Side-chain replacements in a minibinder against TsaE

Our starting design is a 78-residue minibinder that lays its fourth strand alongside a strand of its target, the tRNA threonylcarbamoyladenosine biosynthesis protein TsaE from the Patescibacteria group. All the structures and changes in binding here are computed, not measured.

The target sequence: MEFITKSAKETQRVAARLTKDLIKLRGEVPGVFVLALEGELGAGKTTFTQGLARALKIKESILSPTFVIMKRFPVKDKRLADFYHLDCYRVSDFREIMALGFGQIIAEPQGLVVIEWAEKIKDILPPDTIWLKFEHKGGDKRKIKM

The starting design: MKSEEDRKMLERAKRYTRELIDKGKMTREEVKKALKMVEISDDTVIVTLPPRYDEDGEPYMVVFKMPKEVFEEILEEI

Predicted complex (target, then binder):
């Protein structure tokens, strides 16, 4: 599945649509949802994450790259447990992520985990991880492939 | 992300921690318990900040990877 977006707002709408679809699937699909975002800096990963957070009614700013490697937010929708945003841009060893209790995070049955720069920790991600590849397409255009 | 954004985030973390104590919102001991640190190398630590709150008053957790010397500056300010 592939999307071409022409603005940050369009990228955020794609994220919101996916979020709503995942929430609807919660009763049918057990376990954590892990979204792995890969692509170059400025390819739309953070913009996508902002759209996802907005769909979950999270108003706190999502900025990347940062020294912040993880945020955990309570989610008001009872069909989800906590939402985790990881940004692995500054991660040099997946053991740093394991030290945060990542094994426990991905074992949560109703969690949602979004990981920017996920290729840096590919070896510890669950096999049913949803990979999204982000590409620049010139100007404000982005391509999201899943 | 730009280096300037990184510097701003670290400065906000330092100021937030100090203000919690200065404004009487947390005791020094409460901040020390809320600040959790894991040393991952000689010069780098992973730090969980004291609780932060969104516009709706809901607590959220923030975890930093920072130079050890920056963490020591945060501790000195409390």
């Amino acid at each position: 599945m592939e999307f071409i977006t022409k603005s940050a707002k369009e990228t955020q709408r794609v994220a919101a649509r996916l979020t709503k679809d995942l929430i609807k699937l919660r009763g049918e699909v057990p376990g954590v949802f892990v979204l792995a975002l890969e692509g170059e800096l400025g390819a739309g990963k953070t913009t996508f994450t902002q759209g996802l957070a907005r769909a979950l009614k999270i108003k706190e700013s999502i900025l990347s790259p940062t020294f912040v490697i993880m945020k955990r937010f309570p989610v008001k929708d009872k069909r989800l447990a906590d939402f985790y945003h990881l940004d692995c841009y500054r991660v040099s060893d997946f053991r740093e992520i394991m030290a945060l209790g990542f094994g426990q995070i991905i074992a949560e049955p109703q969690g949602l985990v979004v990981i920017e720069w996920a290729e840096k920790i590919k070896d510890i991600l669950p096999p049913d991880t949803i990979w999204l590849k982000f590409e620049h397409k010139g100007g404000d255009k982005r391509k999201i492939k899943m | 992300m730009k280096s300037e954004e990184d510097r701003k985030m670290l400065e906000r973390a330092k100021r937030y921690t100090r203000e919690l104590i200065d404004k009487g919102k947390m005791t020094r001991e409460e901040v020390k318990k809320a600040l959790k640190m894991v040393e991952i190398s000689d010069d780098t630590v992973i730090v969980t900040l004291p609780p932060r709150y969104d516009e709706d008053g809901e607590p959220y957790m923030v975890v930093f990877k920072m130079p050890k010397e920056v963490f020591e500056e945060i501790l000195e300010e409390i």

Binder residues Met61, Val63 and Lys65 make backbone hydrogen bonds along the target from Phe67 to Arg72, while binder Tyr60, Val62 and Phe64 add side-chain packing. The binder's first helix rests against target Phe67, and its Asp56 forms salt bridges with target Lys59 and Lys76. We compare each mutant with the best so far, which we call the working design.

The first mutant, Asp54→Asn with Met61→His, is likely detrimental to binding. In the working design, Asp54 only grazes target Glu60, while Met61 lies against target Arg72. Histidine may follow that long side chain less well than flexible methionine, but the mutant cannot be placed reliably on the target, and neither replacement can be singled out.

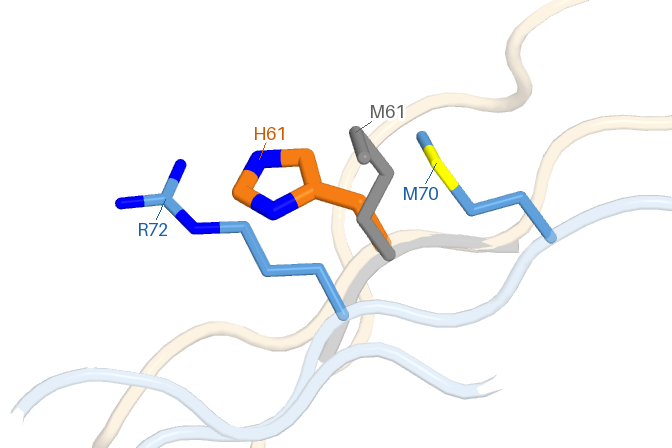
Met61→His near target Met70 and Arg72, with the old side chain gray, the new one orange and target residues blue. The close-ups each come from a single predicted structure, whose polar contacts are dashed; the text counts only contacts that most of the models share.

Tyr60→Met with Val62→Ala is predicted to reduce affinity. Tyr60 hydrogen-bonds to target Glu60 and leans on target Phe73, and Val62 sits against target Val68 and Lys71. The mutant's pose is uncertain, but giving up a ring, a hydroxyl and part of a nonpolar side chain plausibly leaves this face of the strand underfilled.

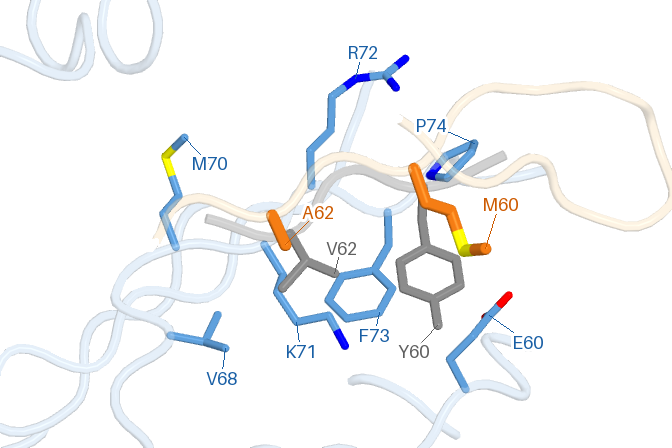
Tyr60→Met and Val62→Ala, with target Glu60, Val68, Lys71 and Phe73.

With Ile40→Val and Pro59→Arg, engagement with the target likely fades. Ile40 rests on target Glu96, and Pro59 just brushes target Pro74. Valine has less reach, and arginine trades proline's rigidity for a charge. Either could matter, though we have no trustworthy pose to inspect.

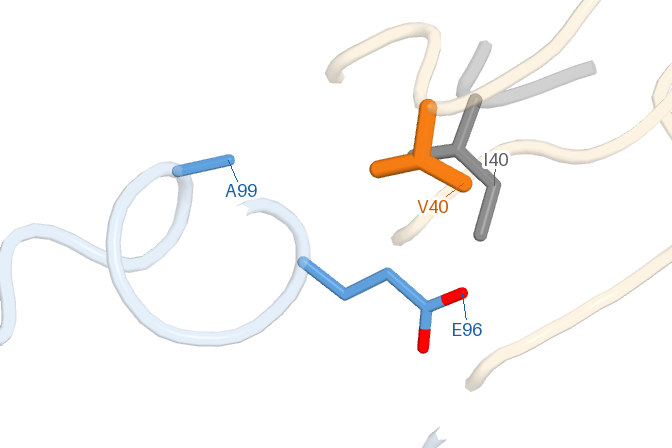
Ile40→Val beside target Glu96 and Ala99.

The mutant carrying Arg12→Glu and Glu58→Thr is predicted to be a far stronger binder. Arg12 has no lasting contact, whereas Glu12 nestles against target Thr66 and Phe67, hydrogen-bonding to the threonine and to the phenylalanine's backbone. A carboxylate accepts hydrogen bonds, which may suit this loop better than arginine's donors. Thr58 settles onto target Pro74, which Glu58 hardly reaches.

Elsewhere, binder Lys8 meets target Phe67 and binder Tyr16 hydrogen-bonds to target Lys71, while binder Asp6 and Glu55 let go of target Arg90 and Lys59, respectively. The credit belongs to the pair, and both enter the working design.

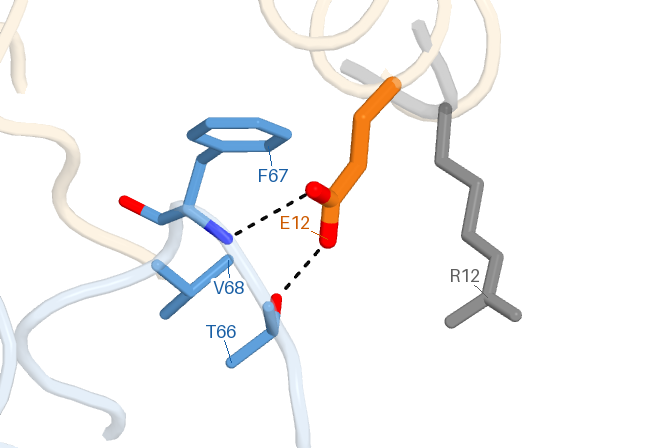
Arg12→Glu near target Thr66, Phe67 and Val68, with the old binder laid onto the new pose.

Glu12→Gln sends predicted binding down. Glutamine keeps the hydrogen bond to target Thr66 but loses the packing and the bond to target Phe67's backbone. The side chains are nearly the same size, so the loop probably prefers the charged acceptor to the neutral amide. We keep glutamate.

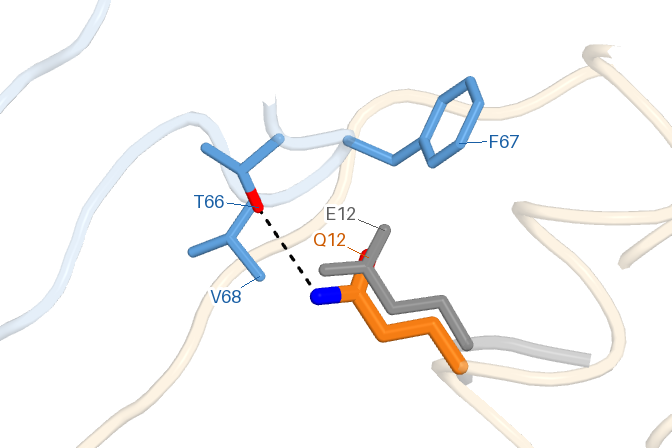
Glu12→Gln beside target Thr66, Phe67 and Val68.

With Val62→Met, the modelled hold on the target loosens sharply. Valine touches both target Val68 and Lys71, and methionine retains only the lysine. Binder Tyr16 also loses its bond to that lysine, and binder Ile46 leaves target Leu100. A compact, branched side chain seems to fit where a longer one disturbs the surroundings, so valine stays.

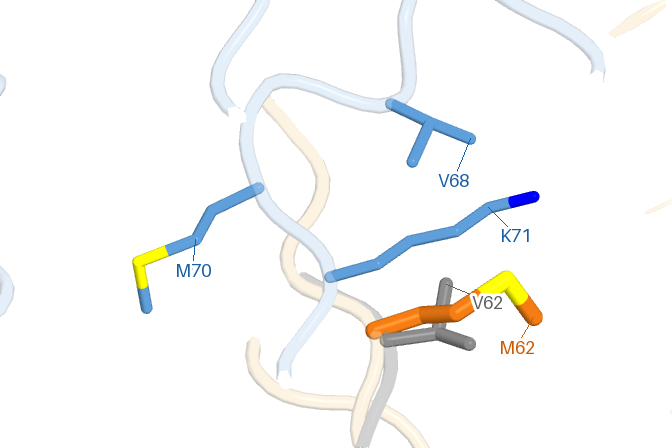
Val62→Met among target Val68, Met70 and Lys71.

Met61→Trp with Ile74→Leu is likely beneficial for binding. Tryptophan preserves the backbone pairing and packing with target Arg72, and its broad ring also reaches target Pro74. Binder position 74 makes no stable contact before or after. The added surface is a tempting explanation, but the replacements arrive together, and we carry both forward.

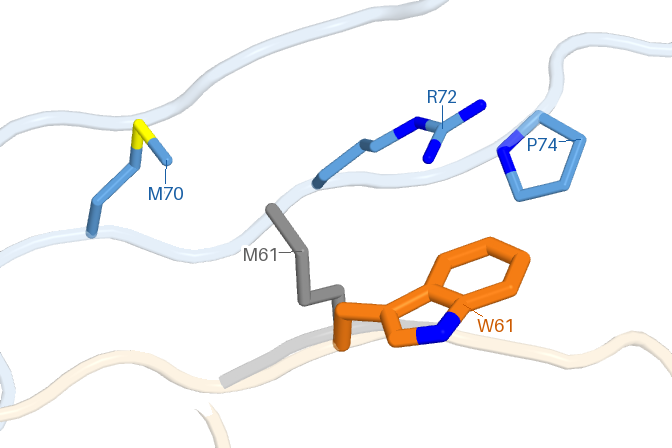
Met61→Trp with target Met70, Arg72 and Pro74.

Tyr16→Gln is predicted to reduce affinity greatly. The tyrosine lies on target Val68, while glutamine finds no steady partner. Along the same helix, binder Glu5 slips off target Phe67 and binder Glu12 off target Thr66. A large aromatic side chain may help seat this helix, and we retain it.

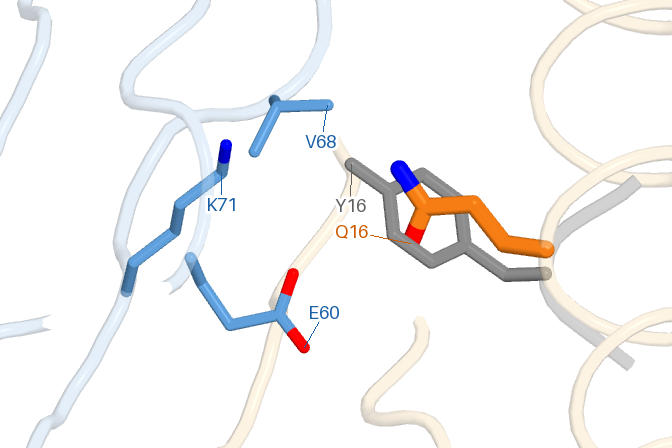
Tyr16→Gln near target Glu60, Val68 and Lys71.

With Glu5→Ile and Asp54→Tyr, engagement likely weakens. Isoleucine still touches target Phe67 but cannot make glutamate's salt bridge to target Arg90. Tyr54 keeps aspartate's contact with target Lys59 and adds packing and a hydrogen bond to the backbone at target Glu60, while binder Lys65 gains target Ile69. The lost charge pairing may outweigh these additions, though the pair leaves that open. Neither replacement is kept.

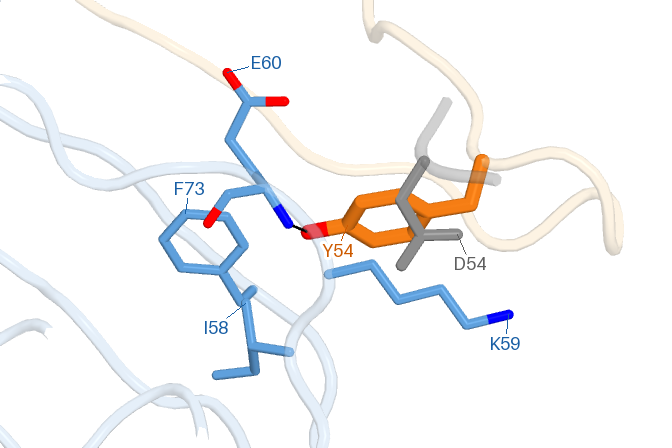
Asp54→Tyr beside target Lys59, Glu60 and Phe73.

The mutant with Val38→Lys and Trp61→Met is computed to be a roughly equivalent binder. Lys38 hydrogen-bonds to the backbone of target Ala99, where valine has no regular contact. Met61 holds target Arg72 but gives up target Pro74. The effects may cancel, or both may be small, and the working design stands.

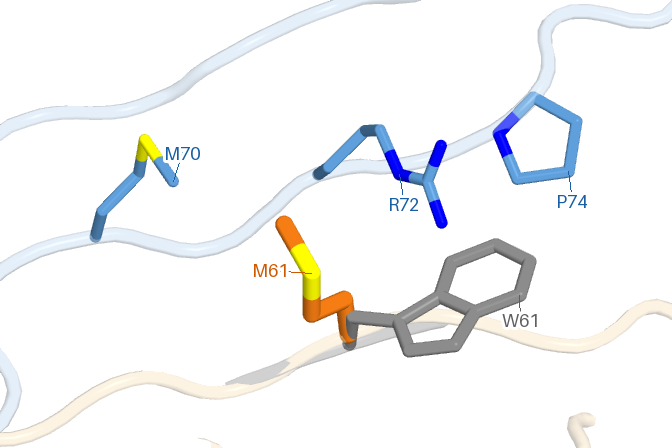
Trp61→Met with target Met70, Arg72 and Pro74.

Tyr16→Trp with Phe64→Ile leaves predicted binding about flat. Isoleucine covers target Phe67 and Val68 as phenylalanine does. Trp16 lacks tyrosine's contact with target Val68, and binder Glu12 loses its hydrogen bonds to the target loop. Perhaps in compensation, binder Ile46 meets target Ile69 and Glu96, and binder Lys65 pairs its backbone with target Phe67. We adopt neither replacement.

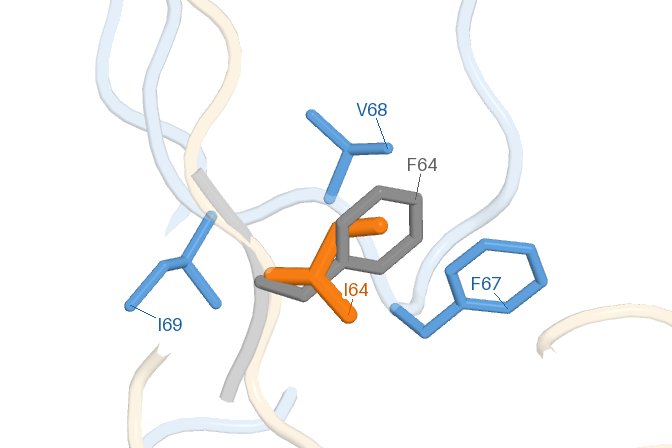
Phe64→Ile against target Phe67, Val68 and Ile69.

With Lys65→Arg, the binder's hold is expected to loosen. Both residues form a salt bridge with target Glu96, but arginine, while adding contact with target Ile69, loses the hydrogen bond to target Arg90's backbone. Lysine's small charged tip seems better able to serve both polar partners, so it remains.

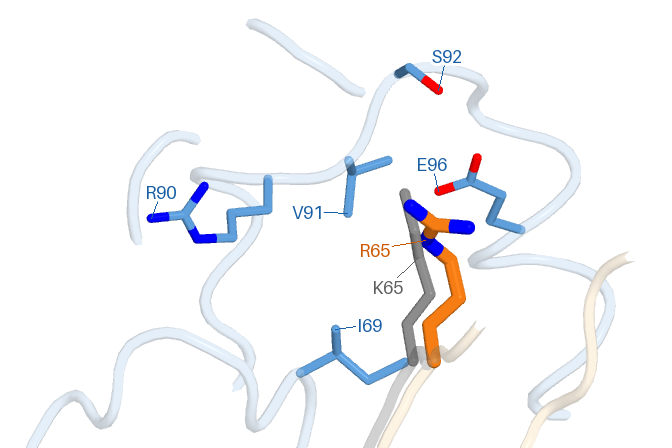
Lys65→Arg among target Ile69, Arg90 and Glu96.

Thr58→Asn with Val63→Thr is likely very detrimental to binding. Asn58 exchanges packing on target Pro74 for a hydrogen bond to target Glu60. Val63 has backbone bonds and nonpolar contact with target Ile69 and Met70, whereas Thr63 touches only target Leu100. The whole binder shifts, its Glu5 and Lys8 leaving target Phe67 and its Ile40 and Ile46 meeting target Arg95. A hydroxyl in a greasy site is a plausible cause, although it is not tested alone. We set the pair aside.

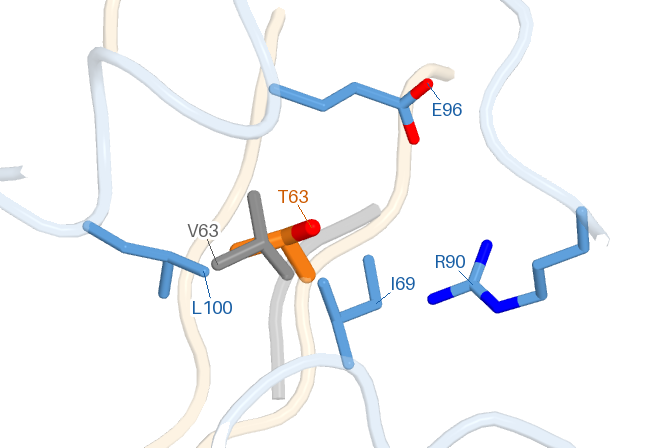
Val63→Thr near target Ile69, Arg90, Glu96 and Leu100, with the old binder laid onto the new pose.

Glu55→Ala with Phe64→Ile is predicted to roughly preserve affinity. Alanine gives up only a glancing contact with target Lys59, and Ile64 again lies on target Phe67 and Val68. Binder Ile46 and Lys65 pick up contact with target Ile69, to no evident net advantage. Both replaced positions look tolerant, and the working design is unchanged.

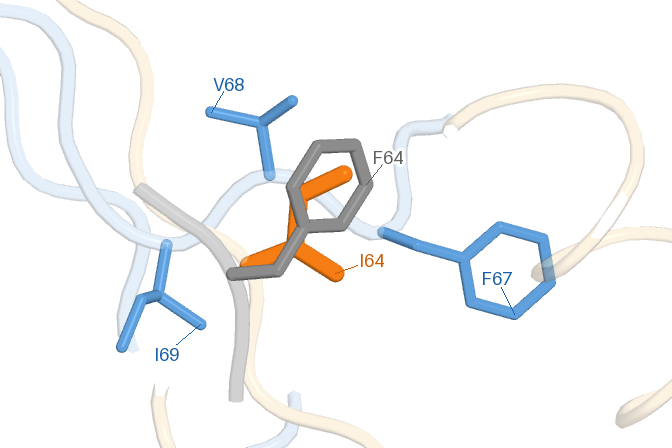
Phe64→Ile beside target Phe67, Val68 and Ile69.

With Arg52→Gln, engagement with the target likely intensifies. Neither side chain makes a persistent contact, and binder Trp61 even loses touch with target Pro74. The contacts do not explain this gain. Gln52 joins the working design.

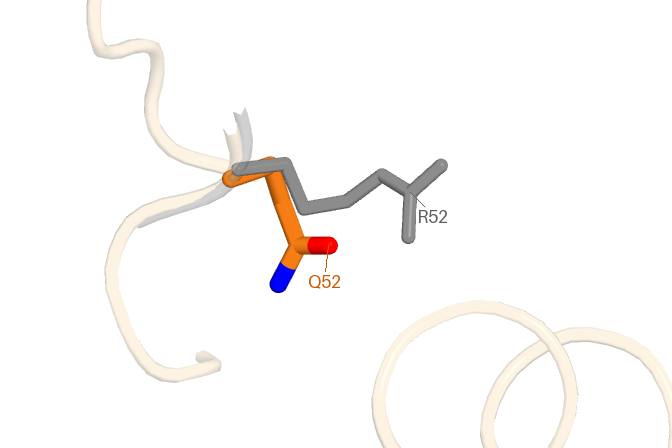
Arg52→Gln, with no target residue close enough to be drawn.

The mutant with Tyr16→Glu and Leu20→Pro is predicted to be a weaker binder. Glutamate loses tyrosine's packing on target Val68 and its hydrogen bond to target Lys71, and binder Ile46 and Val63 come away from target Leu100. Position 20 has no steady contact either way, but proline can disrupt a helix, so either replacement may contribute. Both are left behind.

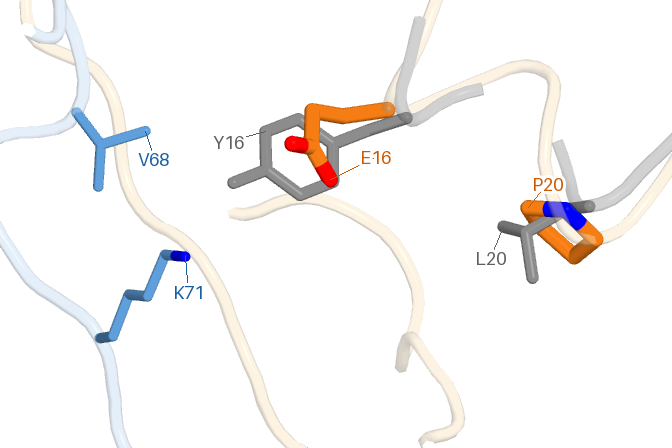
Tyr16→Glu and Leu20→Pro, with target Val68 and Lys71.

The best design overall therefore carries Arg12→Glu, Arg52→Gln, Glu58→Thr, Met61→Trp and Ile74→Leu. It is predicted to bind far better than the start, and its interface is modelled with confidence.

The final design: MKSEEDRKMLEEAKRYTRELIDKGKMTREEVKKALKMVEISDDTVIVTLPPQYDEDGTPYWVVFKMPKEVFEELLEEI

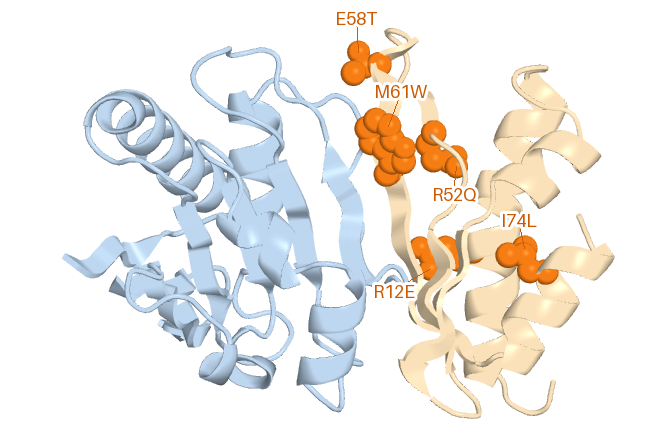
The whole final complex, with the target pale blue, the binder pale orange and side chains that differ from the start as orange spheres.

So what does this target want? The predictions favor a binder strand that pairs with the target's backbone and carries compact, nonpolar valines at 62 and 63. Around them they favor tyrosine at 60, a sizable nonpolar residue at 61, phenylalanine or isoleucine at 64, and lysine at 65 to link target Arg90's backbone with target Glu96. On the binder's first helix, they favor glutamate at 12 for the target loop, an aromatic at 16, and probably glutamate at 5 facing target Arg90. They also prefer glutamine to arginine at 52, for reasons we cannot see.

They argue against methionine at binder position 62, glutamine at 12 or 16, and arginine at 65. Less certainly, since the evidence comes from paired replacements, they discourage shrinking Val62, making position 63 polar, or putting proline in the first helix.